Interviewer: What is the target, and where does the binder sit?

Designer: It is a DUF3256 family protein from Bacteroidales. An 89-residue helical minibinder lies against its hydrophobic N-terminal segment and a neighbouring patch of strands and loops. All structures and binding outcomes here are computed predictions, not measurements.

Interviewer: The target sequence is: MRKLIYIITFSILSISMASAQNIIEVINTMPNTIITNLDAAQKDLLISNPDDTTGITISLDRYGELKRLAMTADFIAIKTSDAGSTQIKLLPLINDSKIICVVKTVYDSQKKVSDSQMQFYTTKWMPIPGTDLFPKVTKEWFIKPDVDRNSQDFINAYAAIDMDPVMITLSSSDYNLSAQFMIKGYLSDEEYKKVQPYLIEEPKIFLWDRISYKSTDPK

The starting binder, our first baseline, is: SDKWLKESKQFVKDKEDPSKVKFKSEEQKEIYKLYIDQLKIMIKQADDQLADMDDDEDKEDFYDFANKMFLAFFMQMGNVLPGINVFPQ

This is the structural model for those sequences.
């Protein structure tokens, strides 16, 4: 196998145009489209006392309340309602610049269902198309590799899974994420028994490589 | 795929003229011009290297590398030039 050395030079790093480097800057500049009904004073409360792990509750007056679940220099997790949470992480690029990853999760803890949506932004909160940064995670990612795809039992089980509920958890301590298939809570116990033998129930781990999330699955 | 090389070429073609862009300051305009100049250099480097390749497998490996570099370029450009849409719709 011949080794080729590829050269595309990216020399604008000497132009020191500051991007957001910590979560405080991210929250201070966050538009209302990310978390609605959050004014500057409420943002100040949300980022206050970063070492306090007991959970800071912020009143949104008539719009309810938020609870800070976790905060680090580059991460914040917020319970935004009884059925919703938001995670925000700064991700480093190859040139020490950063981008913002936002994960919004809708859940019901009694039914043990959840589903996450992920969106990426520049540090100026301009949307980045996510198709090159994180693959679309579907039920196919959670099918065991050794199943007999031609068996009628598998065909019926696969067809019974008619949605792709995935819970995304961003790591507070590194730049990885986990994606867990949440189909169990959406099916009856009887339906799940028919599907379960074919499923990978463990989360899929993705590593951030300073450009995009990469699956840890062997290919 | 050569997605981001193609997008980069199209961006230069459509956006090289700064009169089509609304800048907040003269400084922002000068930074924009520097980013455009750098993008042209990157495109030429990619085209020159591809011209020396005969093997489709080598080209595809190069496209994977180039896509990463051009994507990182646009992400950085978006970080430093607020209010300018640098990504395709």
């Amino acid at each position: 196998m011949r080794k080729l050395i590829y050269i595309i030079t990216f020399s604008i790093l000497s132009i020191s145009m500051a991007s957001a480097q910590n979560i405080i800057e991210v929250i201070n500049t966050m538009p209302n489209t990310i978390i609605t009904n959050l004014d500057a004073a409420q943002k100040d409360l949300l980022i206050s006392n970063p070492d306090d792990t007991t959970g800071i509750t912020i009143s949104l007056d008539r719009y309810g309340e938020l609870k800070r679940l976790a905060m680090t220099a580059d991460f914040i997790a917020i319970k935004t309602s009884d059925a919703g949470s938001t995670q925000i992480k700064l991700l480093p690029l190859i040139n020490d610049s950063k981008i913002i990853c936002v994960v919004k999760t809708v859940y019901d803890s009694q039914k043990k269902v959840s589903d996450s949506q992920m969106q990426f932004y520049t540090t100026k909160w301009m949307p980045i198309p996510g198709t090159d940064l994180f693959p679309k995670v579907t039920k196919e990612w959670f099918i065991k590799p050794d199943v007999d795809r031609n068996s009628q039992d598998f065909i019926n089980a696969y067809a019974a899974i008619d949605m792709d509920p995935v819970m995304i958890t961003l790591s507070s301590s590194d730049y990885n994420l986990s994606a867990q298939f949440m189909i169990k809570g959406y099916l009856s116990d009887e339906e799940y028994k028919k599907v379960q033998p074919y499923l990978i129930e463990e989360p899929k781990i993705f590593l951030w490589d300073r450009i995009s999330y990469k699956s840890t699955d062997p290919k | 795929s050569d997605k981001w090389l193609k997008e980069s070429k199209q961006f230069v073609k459509d956006k090289e003229d700064p009169s089509k862009v609304k800048f907040k300051s003269e400084e922002q305009k000068e930074i924009y011009k520097l980013y455009i100049d750098q993008l042209k250099i990157m495109i030429k480097q990619a085209d020159d290297q591809l011209a020396d390749m005969d093997d489709d497998e080598d080209k595809e490996d190069f496209y994977d590398f180039a896509n990463k570099m051009f994507l990182a370029f646009f992400m950085q450009m978006g970080n430093v030039l607020p209010g300018i849409n640098v990504f395709p719709q």

What does mutating the binder with D61→F + Q76→A do?

Designer: It is predicted to weaken binding. Both positions are on helix 3, where D61 rests against target Y6, and Q76 touches target F10 and hydrogen bonds to N95. Alanine cannot make that bond, but the variant has no reliable placement on the target, and either mutation could be responsible.

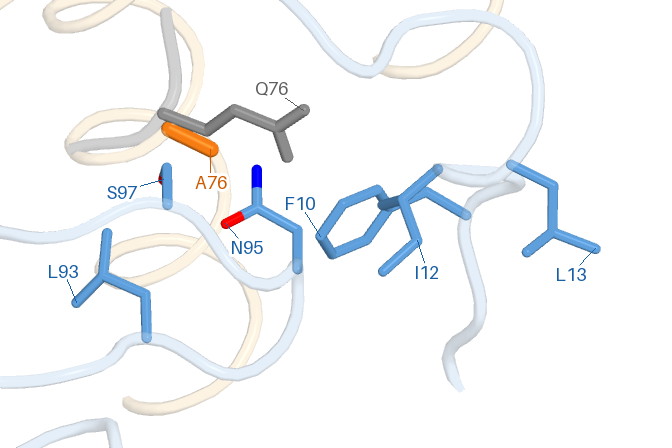
Q76→A, with the old side chain gray, the new one orange, and target residues including F10 and N95 blue. Dashes in these pictures mark polar contacts in a single prediction; the text goes by what most predictions agree on, which may be fewer bonds.

Interviewer: What about F65→L?

Designer: That scores below the baseline. F65, on helix 3, lies against target Y6 and I8. Leucine's position is uncertain, but it probably covers them less well than a broad aromatic ring.

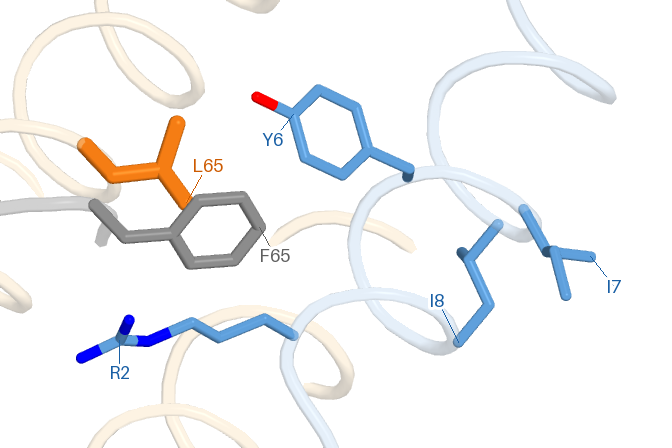
F65→L beside target Y6, I7 and I8.

Interviewer: And G78→A + N79→E?

Designer: This is a far poorer predicted binder. Late in helix 3, G78 grazes target T122, K124 and M126, while N79 hydrogen bonds to target S97, T123 and the backbone of K98. Added bulk or charge might fit badly here, though no dependable complex emerges to show how.

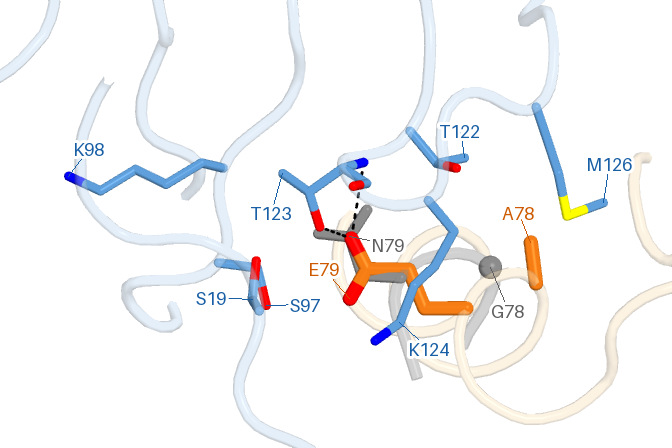
G78→A + N79→E near target S97, K98, T123 and K124.

Interviewer: How does D61→Y fare?

Designer: It is predicted to be neutral, so D61 stays. Tyrosine meets target Y6, as aspartate does, and the extra ring brings no evident advantage.

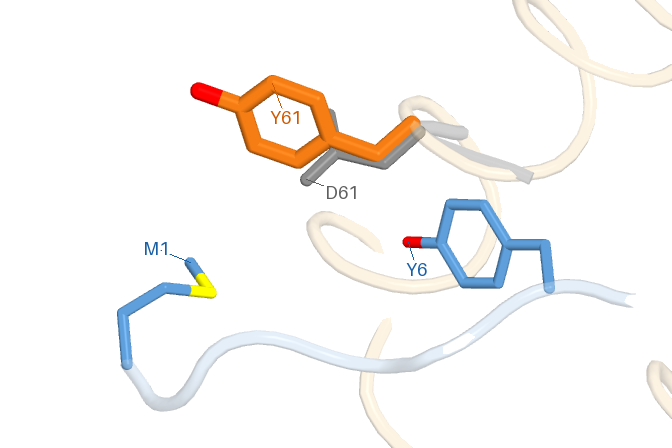
D61→Y with target M1 and Y6.

Interviewer: What happens with F70→L + N79→G?

Designer: The pair scores far below the baseline, with no trustworthy bound arrangement. Glycine removes the side-chain hydrogen bonds of N79, and leucine replaces a helix 3 ring that only brushes target I8. This variant cannot separate the two effects.

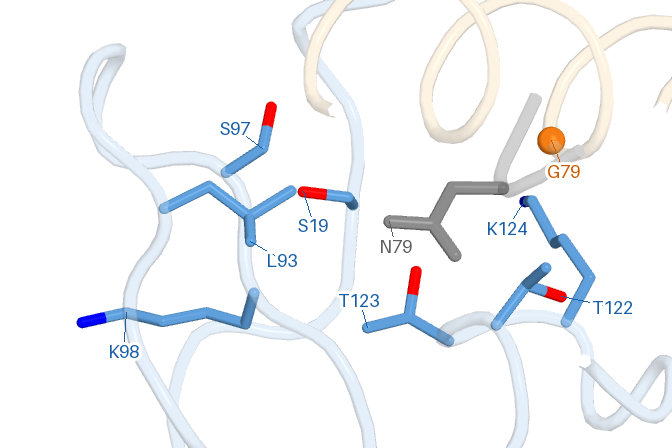
N79→G near target S19, S97, K98 and T123.

Interviewer: And G78→D?

Designer: It is predicted to be strongly deleterious. Where aspartate would sit is unclear, but glycine already skims target T122, K124 and M126. Taken with the alanine-containing variant, this suggests little room for a side chain.

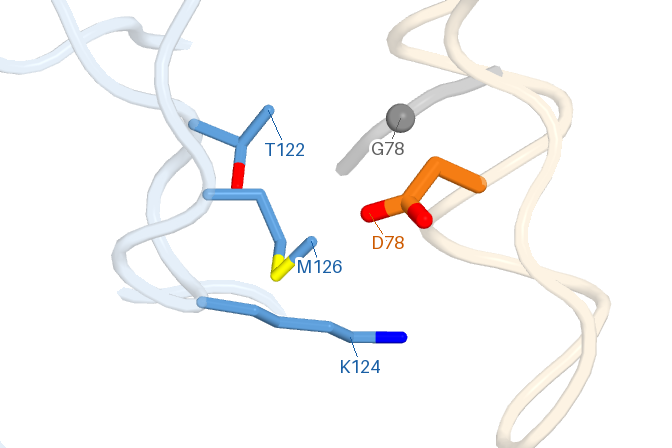
G78→D beside target T122, K124 and M126.

Interviewer: What does F70→A do?

Designer: It gives a poorer predicted binder, whose docking is uncertain. The faint contact between F70 and target I8 hardly explains that. The ring may instead support the binder's own fold.

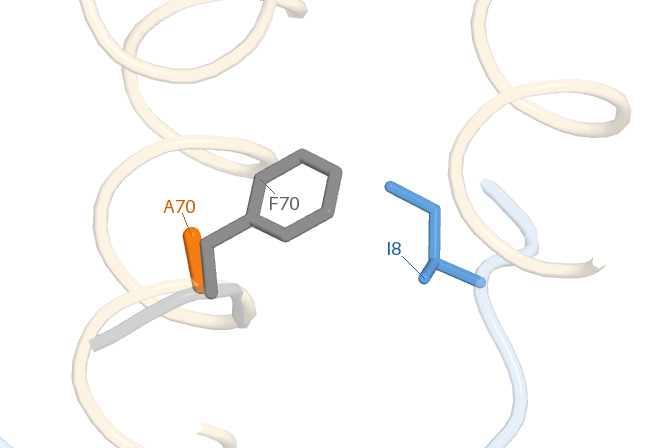
F70→A with target I8.

Interviewer: How about Q28→E + Q76→E?

Designer: Together they are predicted to strengthen binding, and both enter the baseline. Position 28, on helix 2, has no lasting target contact before or after. Position 76 trades target F10 and N95 for contact with L93 and a hydrogen bond to S97, whose hydroxyl suits a carboxylate. Elsewhere, binder L71 gains target D132, while binder A72 and N79 lose packing against target I94 and T123, respectively. E76 looks the likelier contributor, but neither mutation is isolated.

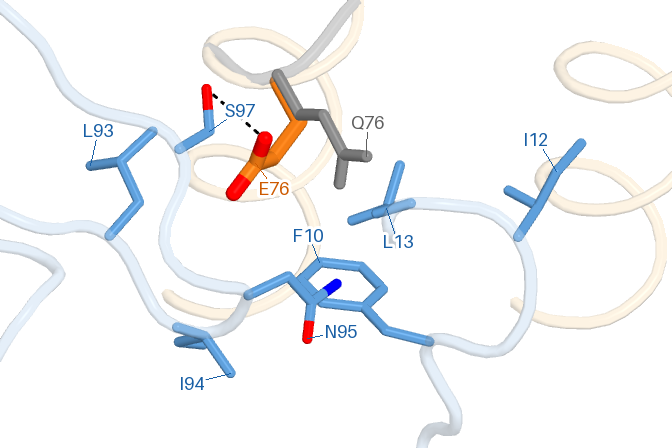
Q76→E among target F10, L93, N95 and S97.

Interviewer: What comes of K68→R?

Designer: It scores above the baseline and is kept. On helix 3, lysine lies against target I211, near the like charge of K214. Arginine retains both neighbours and adds a salt bridge to target D209 and a hydrogen bond to S212. Its longer reach and broad charged tip probably make this possible. Binder L71 also picks up target I211.

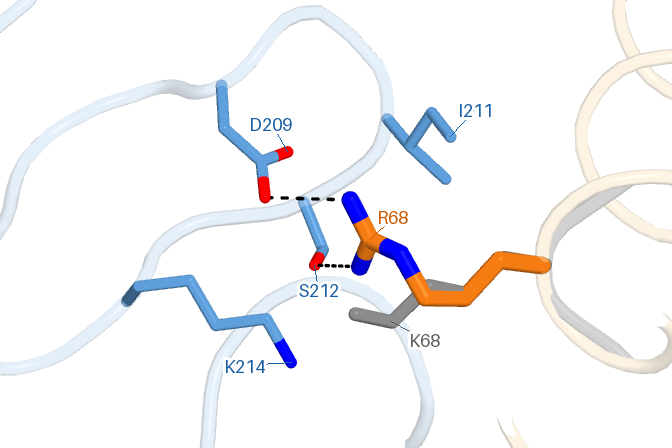
K68→R with target D209, I211, S212 and K214.

Interviewer: And M75→F?

Designer: That is predicted to weaken binding greatly. M75, on helix 3, nestles among target L93, I128, L133 and I211. The variant cannot be placed with confidence, but a flexible methionine plausibly fits this hydrophobic hollow where a rigid ring cannot.

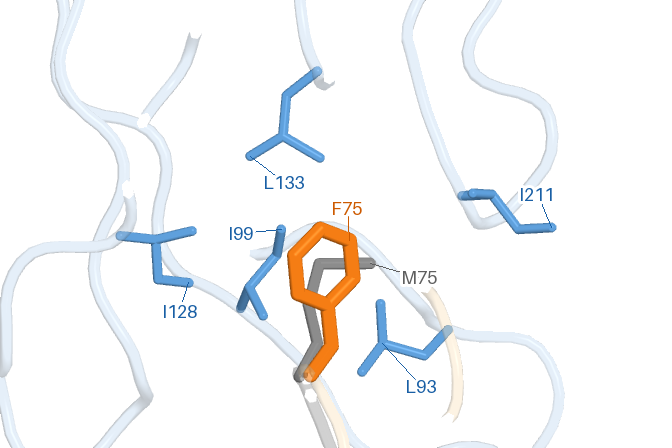
M75→F among target L93, I99, I128, L133 and I211.

Interviewer: What about I31→L?

Designer: It scores level with the baseline and is not adopted. Isoleucine, on helix 2, touches target I15 and M17, whereas leucine holds no consistent contact. Those interactions seem to contribute little.

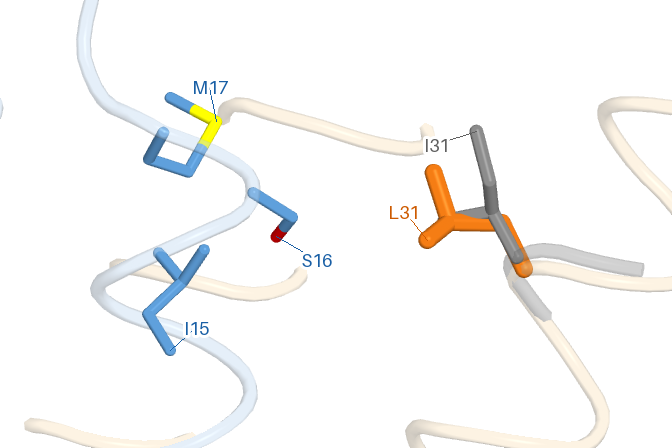
I31→L near target I15, S16 and M17.

Interviewer: How does L71→V compare?

Designer: It is a much poorer predicted binder. Leucine reaches from helix 3 to target I211, but valine only grazes I211 and L133, although binder E76 gains a hydrogen bond to the target's N95 backbone. Valine's shorter reach and lower helix preference could both matter.

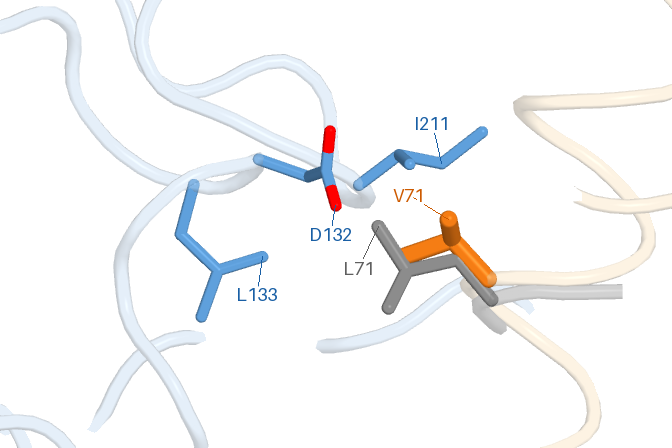
L71→V beside target D132, L133 and I211.

Interviewer: And S25→N + N79→G?

Designer: The pair is predicted to be beneficial and joins the baseline. Loop position 25 has no stable target contact either way. G79 gives up hydrogen bonds to target K98, T123 and K124, and merely skims the surface. Meanwhile, binder A72 gains target I211 as M75 loses it, and binder E76 gains packing and a backbone hydrogen bond at target I94. Glycine may let the helix settle differently.

N79→G also appears in the much lower-scoring variant with F70→L, so the partner mutation or the changed baseline presumably matters. Neither variant isolates glycine's effect.

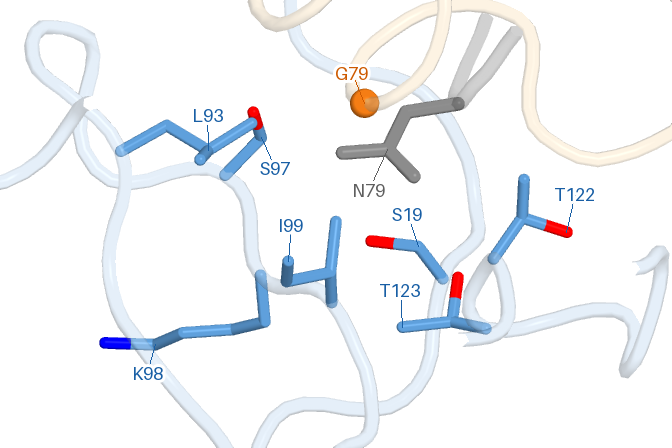
N79→G near target L93, S97, K98 and T123.

Interviewer: What does K24→E do?

Designer: It makes a better predicted binder and is carried forward. This loop lysine has no steady partner on the target, whereas glutamate forms a salt bridge with target K124. Reversing the charge likely turns an unfavourable neighbour into an attractive one. Binder Y35 also shifts from target L13 to I12.

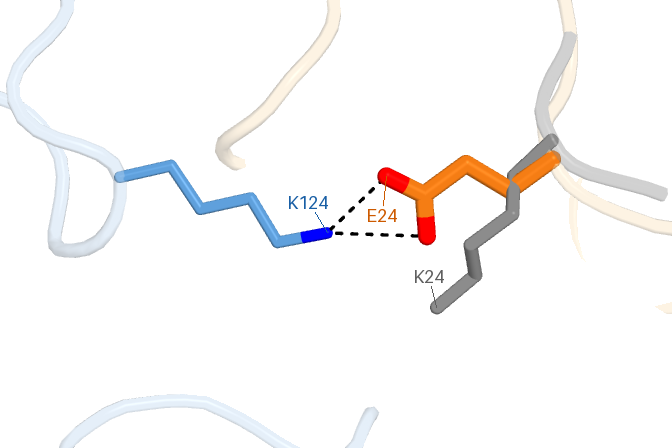
K24→E with target K124.

Interviewer: How about A72→S?

Designer: It scores far below the baseline. Alanine, on helix 3, sits against target I211, while serine only brushes I211, F10 and I94. Binder M75 regains target I211, but L71 loses it, and the E24 salt bridge and E76's bond to the target's I94 backbone disappear. A hydroxyl seems ill suited to these nonpolar surroundings.

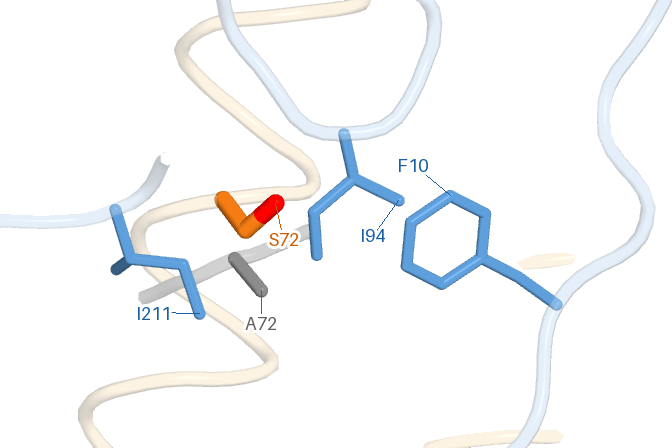
A72→S among target F10, I94 and I211.

Interviewer: And A72→S + M75→Y?

Designer: That is predicted to be severely deleterious, and leaves the binder's placement unresolved. In the baseline, A72 meets target I211, and M75 meets target L93, I99 and L133. Serine alone is already costly, so tyrosine's share is unknown, though the phenylalanine variant suggests a ring fits poorly.

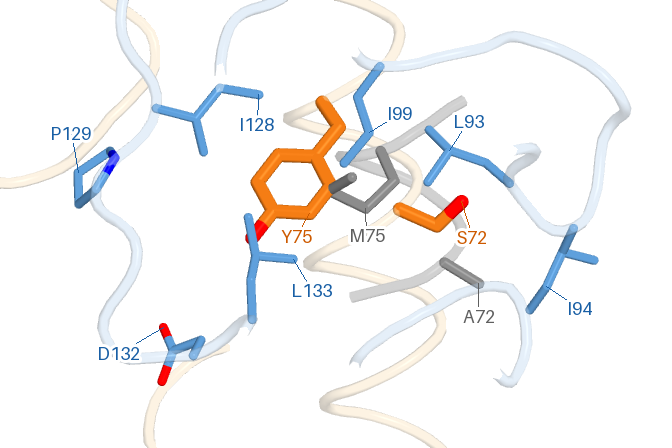
A72→S + M75→Y near target L93, I94, I99 and L133.

Interviewer: Which design comes out best overall?

Designer: The one carrying K24→E + S25→N + Q28→E + K68→R + Q76→E + N79→G. It scores far above the start, and its interface is predicted with confidence.

Its sequence is: SDKWLKESKQFVKDKEDPSKVKFENEEEKEIYKLYIDQLKIMIKQADDQLADMDDDEDKEDFYDFANRMFLAFFMEMGGVLPGINVFPQ

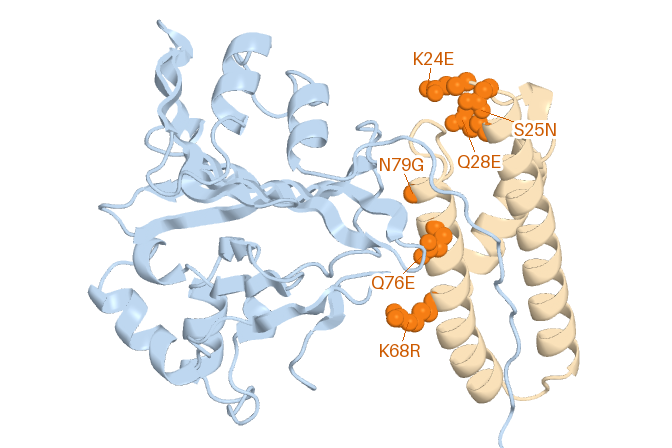
The final complex, with the target pale blue, the binder pale orange, and side chains differing from the start as orange spheres.

Interviewer: So what does this target want from a binder?

Designer: The predictions favor hydrophobic cover for target Y6, I8, F10 and I12, supplied by binder Y35, M42, M53, F62, F65, M69 and F73. Alongside them, binder Q38, Q45 and Q49 hydrogen bond to that segment's backbone. Against target L93, I99, L133 and I211, they favor closely fitted nonpolar side chains: leucine at 71, alanine at 72 and flexible methionine at 75.

Around that core, they favor complementary charges, with binder R68 facing target D209 and binder E24 facing target K124. Binder E76, which ends up hydrogen bonding to target I94 and N95, and G79 are favored only as parts of paired mutations.

They disfavor shrinking F65, F70 or L71, placing a hydroxyl at 72 or a ring at 75, and replacing G78 with aspartate.